# Mutating a nanobody against a phage head-tail adapter protein

The target is a phage head-tail adapter protein from Bacillales.

Target sequence: MNEEFPHHVEFQIVGKVPDGGGGYKEDWVTVLDFNGFLDTPNSQELFQAQQLNYTLDRNLFYPYRTDVKEQMRCLFRYDSTVETYELVSKPQDQGGQRETMKLMLKLVPNG

Starting nanobody, numbered sequentially rather than by an antibody scheme: DVQLQASGGGSVQAGGSLRLSCVASQNVENFVQLGWYRQVPGSQRERVALIVEDLTLYAGSVEGRFTISRDNAKNSIYLQMNNLKPEDSAVYYCRAEGLGAYWGQGTQVTVSS

Predicted starting complex, target first:
């Protein structure tokens, strides 16, 4: 178990996938999977989000990388539960050190 | 049965360029994902570049230096590698994924200081 980054996440884009009948349909395609730390925003962050009129449900921290893009969605699988997140903004390099990324996420209701 | 034939590897000095090619026996439009991977002996294969639809993704270590592309008319995918570094030395494999995953045989890239 990676104690710093214990949560496995997947990132997806919309693309064509086989439909099982010899054709294709548009659906979400997983293009990245890696470990991160999915954390709850603190009270100051939540207050700031309210003042700026956007929703912030989770922060994802992960080792530096540049291939997470704004058009993706993030999945977190936990036992039999799947949480789906939209990206609130571009991923940010914390402190410009090229060590840890921070990504603000909004939970998508799954019904 | 899908066949992928990789070529274009070789030896270059640091700072040099190479262009890898991968020719498929079927139309490359039939695949959901197309990519290039590399492997150094004793390590696991790592993804270097990926195409899905109109999105291209790169490993951080090659971003800005490598470009993946495809030519549907030639059933080919390419990896343009610029400003090569000794740590880029590896066997490079193309991969196509649709209903199954298919790999090329690999092409060696060696970058000397």

Every structure and binding outcome here is a computed prediction, not an experimental measurement.

## Round 1: L to T at position 55

Predicted affinity is lower with T55 than in the starting design. The binder's L55, in CDR2, rests against target I13, while the mutant cannot be placed reliably. The shorter, more polar threonine probably makes a poorer partner for isoleucine, and L55 stays.

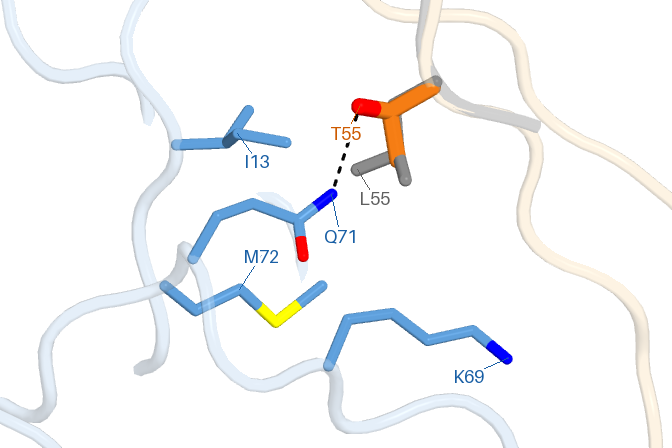
L to T at position 55, with the old side chain gray, the new one orange, and target I13, K69, Q71 and M72 blue. Throughout, dashed lines are the polar contacts of just the one model drawn; the text follows the consensus of the predictions, so the two can differ.

## Round 2: V to T at position 32

With T32, predicted affinity is higher, and the mutation is carried forward. In CDR1, V32 lies against target V29, whereas T32 lies against target K16. Threonine keeps valine's shape but swaps a methyl for a hydroxyl, which may suit this partly polar spot.

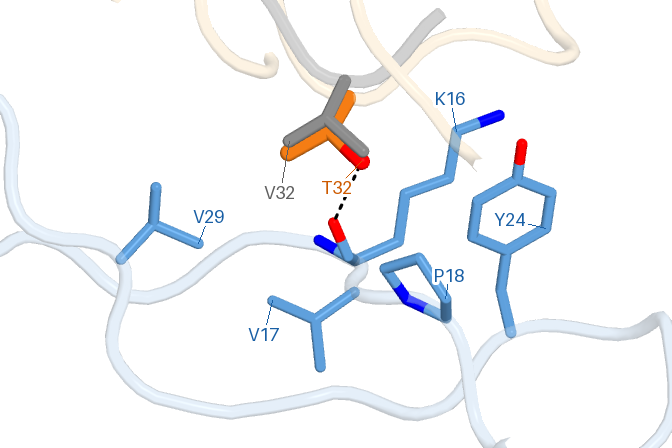
V to T at position 32, near target K16, Y24 and V29.

## Round 3: E to L at position 53

Leucine gives much lower predicted affinity than the best design so far. The binder's E53, in CDR2, covers target G15 and hydrogen-bonds to the backbone of target K16. Leucine's side chain cannot hydrogen-bond, which may be why no dependable binding pose emerges.

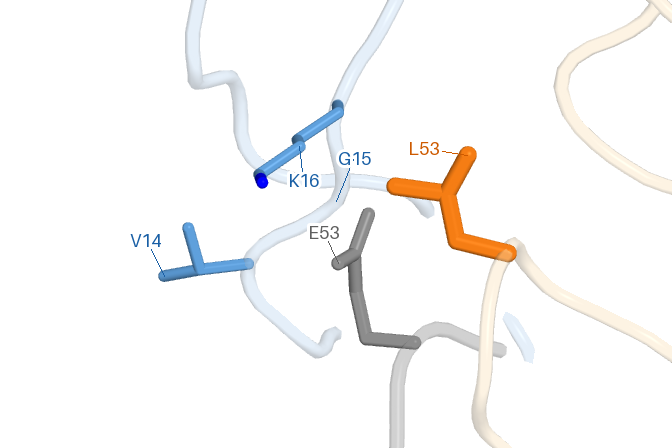
E to L at position 53, beside target V14, G15 and K16.

## Round 4: T to D at position 32

Predicted affinity is far lower with D32. T32 contacts target K16, so a negative charge might look attractive, yet the mutant's placement is uncertain. A nearby lysine does not guarantee a salt bridge, and stripping water from a carboxylate is costly.

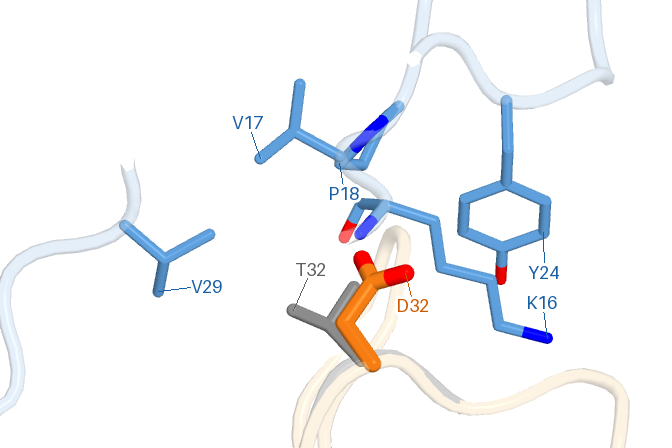
T to D at position 32, overlaid on the earlier pose, near target K16 and V29.

## Round 5: F to P at position 31

Proline leaves predicted affinity much lower. The binder's F31, in CDR1, only grazes target Y24, yet the mutant has no convincing pose. Proline restricts the backbone and lacks an amide hydrogen, so it may distort the loop.

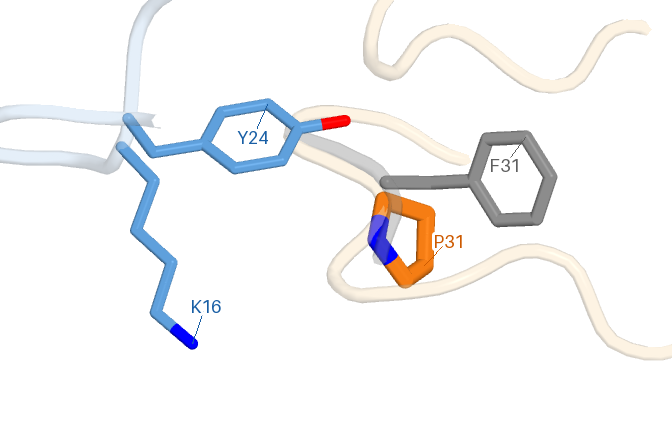
F to P at position 31, near target K16 and Y24.

## Round 6: F to I at position 31

With I31, predicted affinity is also far lower, and the modelled complex is unreliable. F31's faint contact with target Y24 does not explain this. Isoleucine is hydrophobic too, but its branch next to the backbone may fit the loop poorly.

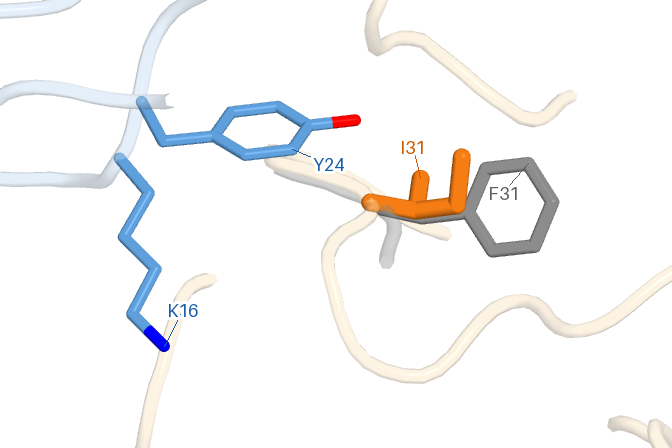
F to I at position 31, with target K16 and Y24.

## Round 7: T to F at position 32

The F32 mutant has much lower predicted affinity. Where threonine fits against target K16, phenylalanine yields no trustworthy arrangement. Its ring is plausibly too large for the site.

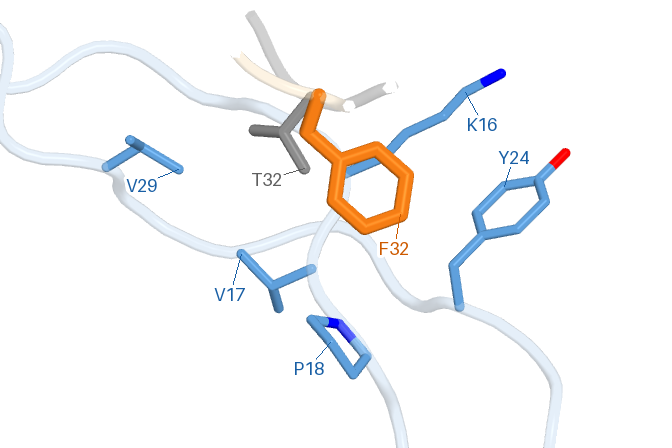
T to F at position 32, near target K16, Y24 and V29.

## Round 8: L to F at position 57

Predicted affinity is much higher with F57, and this becomes the best design so far. In CDR2, L57 touches target V31, K69 and M72. The ring keeps V31 and M72, leaves K69 and reaches target I13 and L32, probably covering this hydrophobic patch more fully.

The gain comes despite apparent costs. Binder N30 and E53 lose their hydrogen bonds to target Y24 and K16, respectively, binder L55 leaves target I13, and binder E63 approaches the like-charged target D67.

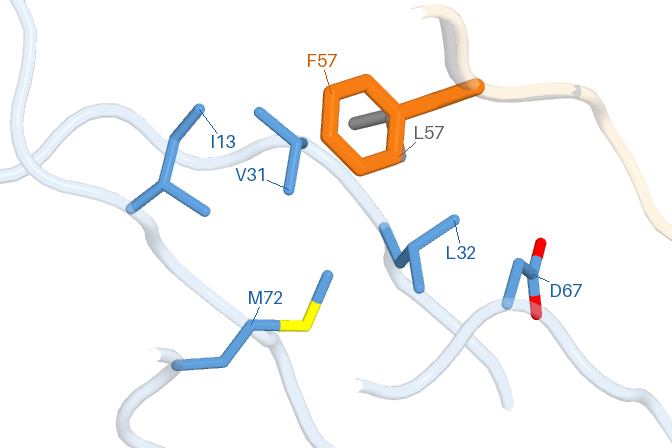
L to F at position 57, with the old binder overlaid on the new pose, near target I13, V31, L32 and M72.

## Round 9: E to M at position 29

Predicted affinity is essentially unchanged with M29, so the binder keeps E29. Neither residue makes a lasting target contact from this CDR1 position, which fits the neutral result.

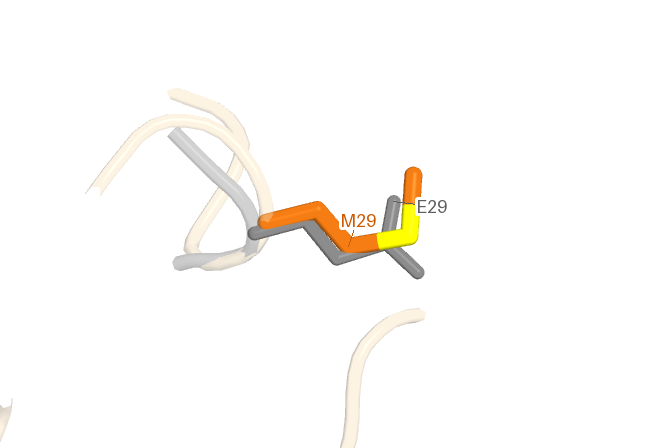
E to M at position 29, with no target residue close enough to draw.

## Round 10: L to F at position 99

Phenylalanine here makes predicted affinity far lower. L99, in CDR3, nestles against target P18, G22 and Y24, and its backbone hydrogen-bonds to Y24. F99 touches target G22, G23 and Y24 but loses P18 and the hydrogen bond, suggesting that the ring displaces the loop.

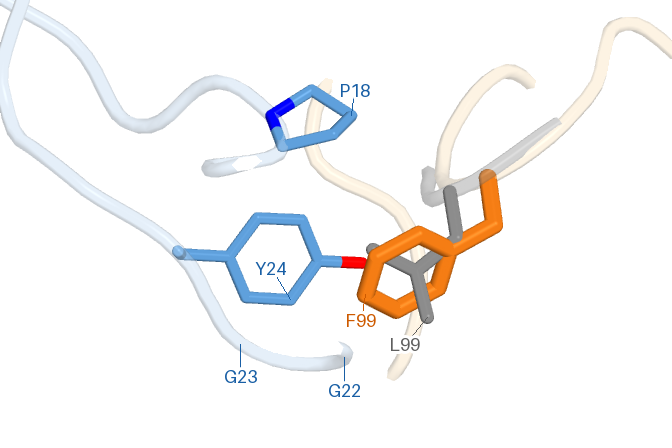
L to F at position 99, among target P18, G22, G23 and Y24.

## Round 11: L to W at position 50

W50 brings higher predicted affinity and joins the best design so far. In CDR2, L50 leans on target V31, whereas tryptophan hydrogen-bonds to that residue's backbone, presumably through its ring NH.

CDR1 adjusts too. The backbones of binder E29 and N30 gain hydrogen bonds to target K16 and Y24, respectively, and binder T32 trades packing against Y24 for a bond to the K16 backbone. In the framework, R47 loses its bond to target V31, and E63 moves away from target D67. Any of these shifts may contribute.

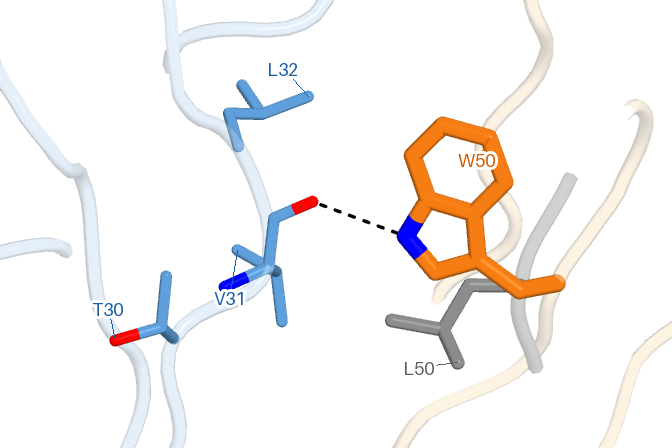
L to W at position 50, beside target T30, V31 and L32.

## Round 12: F to M at position 31

Methionine leaves predicted affinity about level, and binder F31 stays. F31 brushes target K16 and Y24, while M31 brushes only Y24. The backbone hydrogen bonds of binder E29 and N30 disappear, as does binder L99's contact with target G23, so these appear dispensable here.

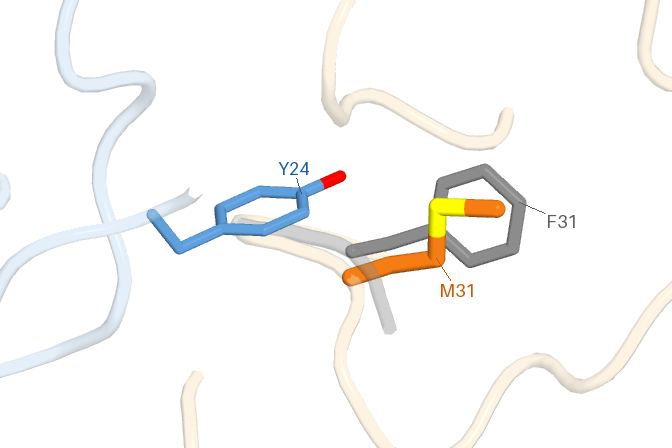
F to M at position 31, near target Y24.

## Round 13: F to Y at position 57

Predicted affinity is much lower with Y57. Both rings contact target V31, L32 and M72, so the added hydroxyl may be unwelcome on this hydrophobic patch. Farther away, binder E29, N30 and T32 lose their hydrogen bonds to the target, and T32 settles against target Y24.

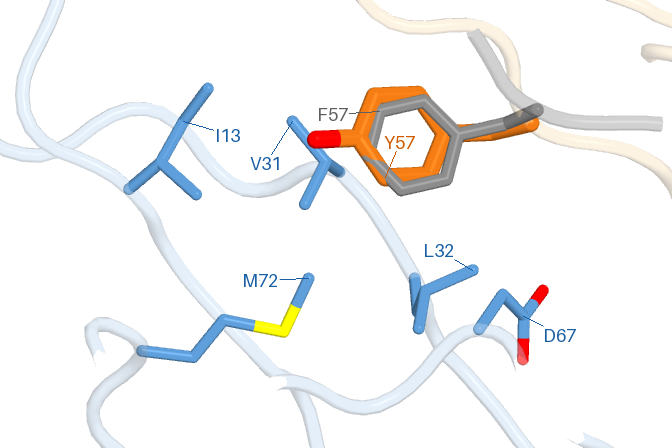
F to Y at position 57, near target V31, L32 and M72.

## Round 14: F to L at position 31

The L31 mutant's predicted affinity is far lower. F31's light contacts with target K16 and Y24 vanish, binder E29 and T32 lose their bonds to K16, and T32 shifts from target V29 to Y24. Position 31 may act indirectly, by shaping CDR1.

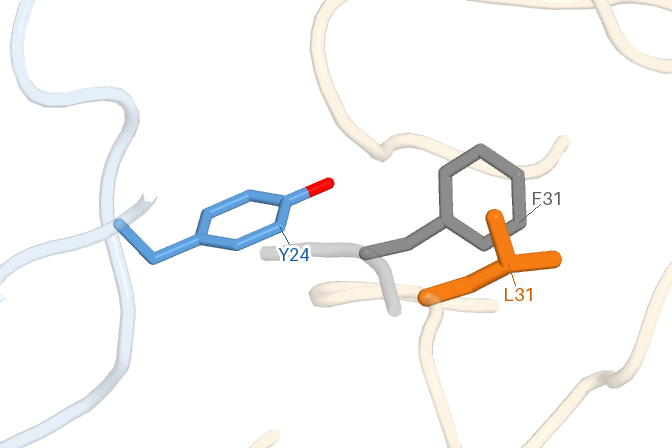
F to L at position 31, with target Y24.

## Round 15: E to Y at position 53

With Y53, predicted affinity is much lower. E53 lies against target I13 and G15 and bonds to the K16 backbone, while the mutant finds no reliable pose. Neither leucine nor tyrosine substitutes, suggesting that the carboxylate or its reach matters.

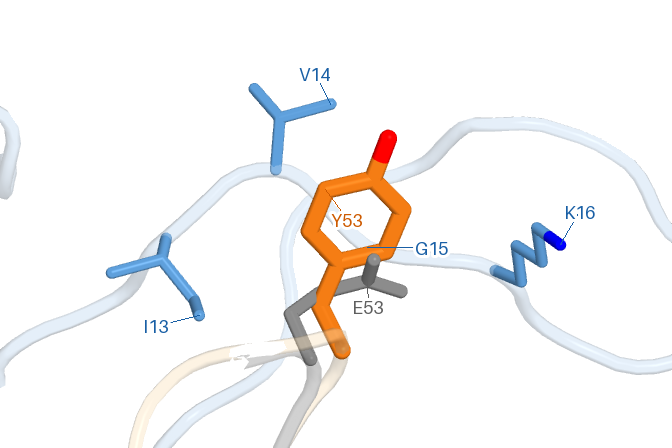
E to Y at position 53, beside target I13, G15 and K16.

## Round 16: T to V at position 32

Returning to valine gives far lower predicted affinity. T32 contacts target K16 and V29 and hydrogen-bonds to the K16 backbone. V32 contacts target K16 and Y24 without that bond, and binder E29's bond to K16 also goes. Because the side chains are similar in size, the hydroxyl is the likely difference.

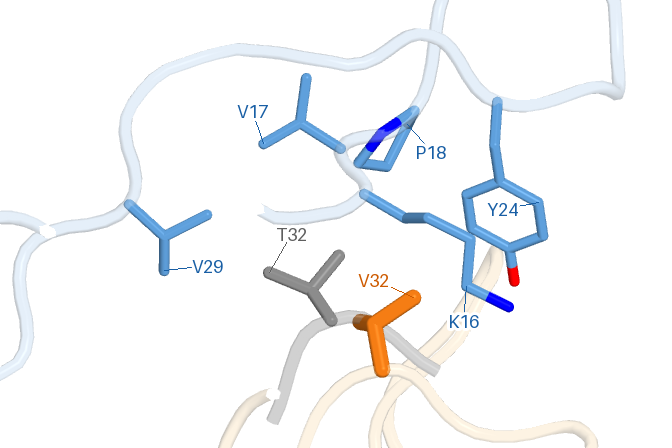
T to V at position 32, near target K16, Y24 and V29.

## Round 17: F to R at position 31

Predicted affinity is much lower with R31, and its binding pose is uncertain. F31 only skims target K16 and Y24, so lost contacts explain little. A positive charge might repel K16 or unsettle the loop.

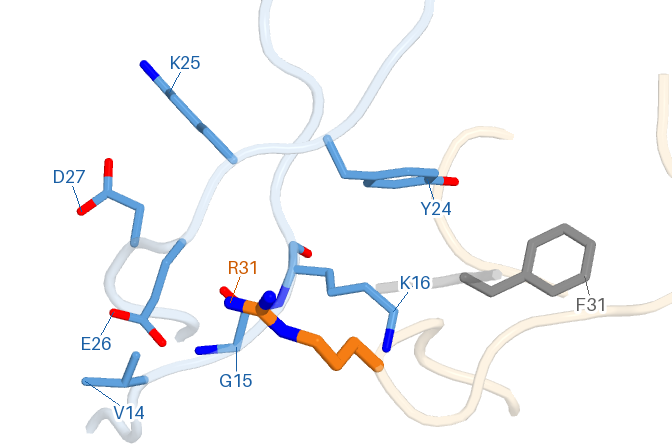
F to R at position 31, overlaid on the earlier pose, near target K16, Y24 and E26.

## Round 18: V to M at position 52

Methionine yields far lower predicted affinity. Both side chains reach from CDR2 to target I13, V29 and V31. However, binder E29, N30 and T32 lose their hydrogen bonds, and T32 meets target Y24. The longer side chain may nudge CDR1 out of alignment.

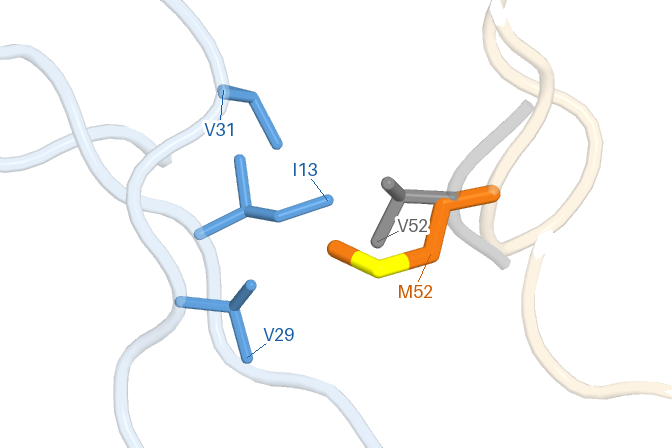
V to M at position 52, among target I13, V29 and V31.

## Round 19: V to Y at position 52

With Y52, predicted affinity is again much lower. Tyrosine keeps valine's partners and adds target G15 and a hydrogen bond to the K16 backbone. Yet CDR1 changes as it does with M52, and binder E63 nears target D67. Added local contacts seemingly cannot offset a poorer overall fit.

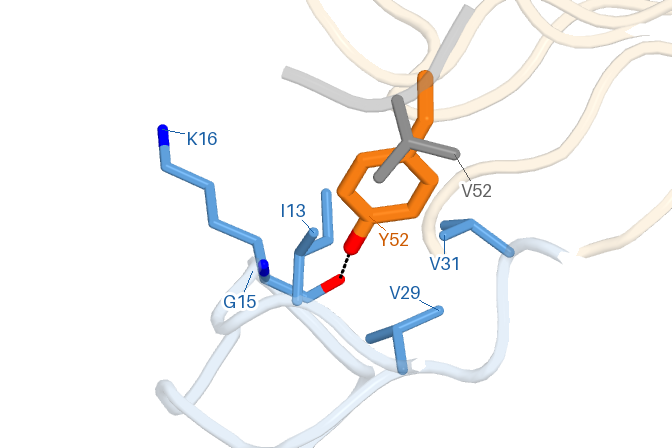
V to Y at position 52, among target I13, G15, K16, V29 and V31.

## The final design

The best design overall carries V to T at position 32, L to W at position 50 and L to F at position 57. Its predicted affinity is much higher than the starting design's, and its interface is modelled with confidence.

Final sequence: DVQLQASGGGSVQAGGSLRLSCVASQNVENFTQLGWYRQVPGSQRERVAWIVEDLTFYAGSVEGRFTISRDNAKNSIYLQMNNLKPEDSAVYYCRAEGLGAYWGQGTQVTVSS

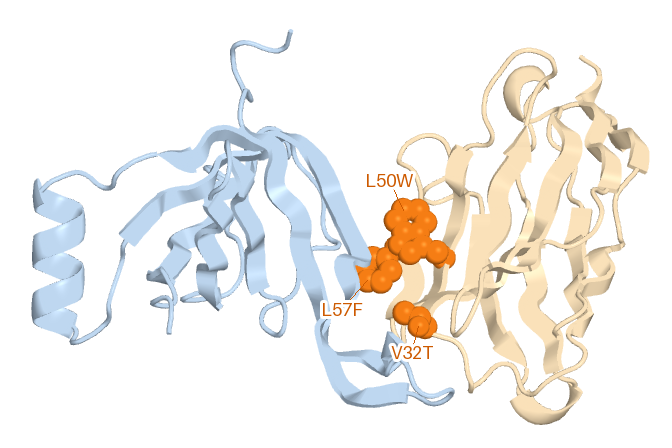
The final complex, with the target pale blue, the binder pale orange and the mutated side chains as orange spheres.

## What this target wants from a binder

The predictions favor closely fitted hydrophobic side chains in CDR2. Binder F57 covers target V31, L32 and M72, V52 meets target I13, V29 and V31, and L55 rests on I13. In CDR3, leucine is preferred to phenylalanine at position 99, against target P18, G22, G23 and Y24.

They also favor hydrogen bonds to the backbone of the target's strands. A small hydroxyl-bearing residue at binder position 32 and glutamate at 53 engage target K16, while tryptophan at 50 engages target V31.

In the binder, the predictions argue against extra bulk at 52, a hydroxyl on the ring at 57, threonine at 55, and the tested replacements for T32 and E53. Position 31 deserves care despite its faint contacts: of the substitutes tried for phenylalanine, only methionine preserves predicted affinity.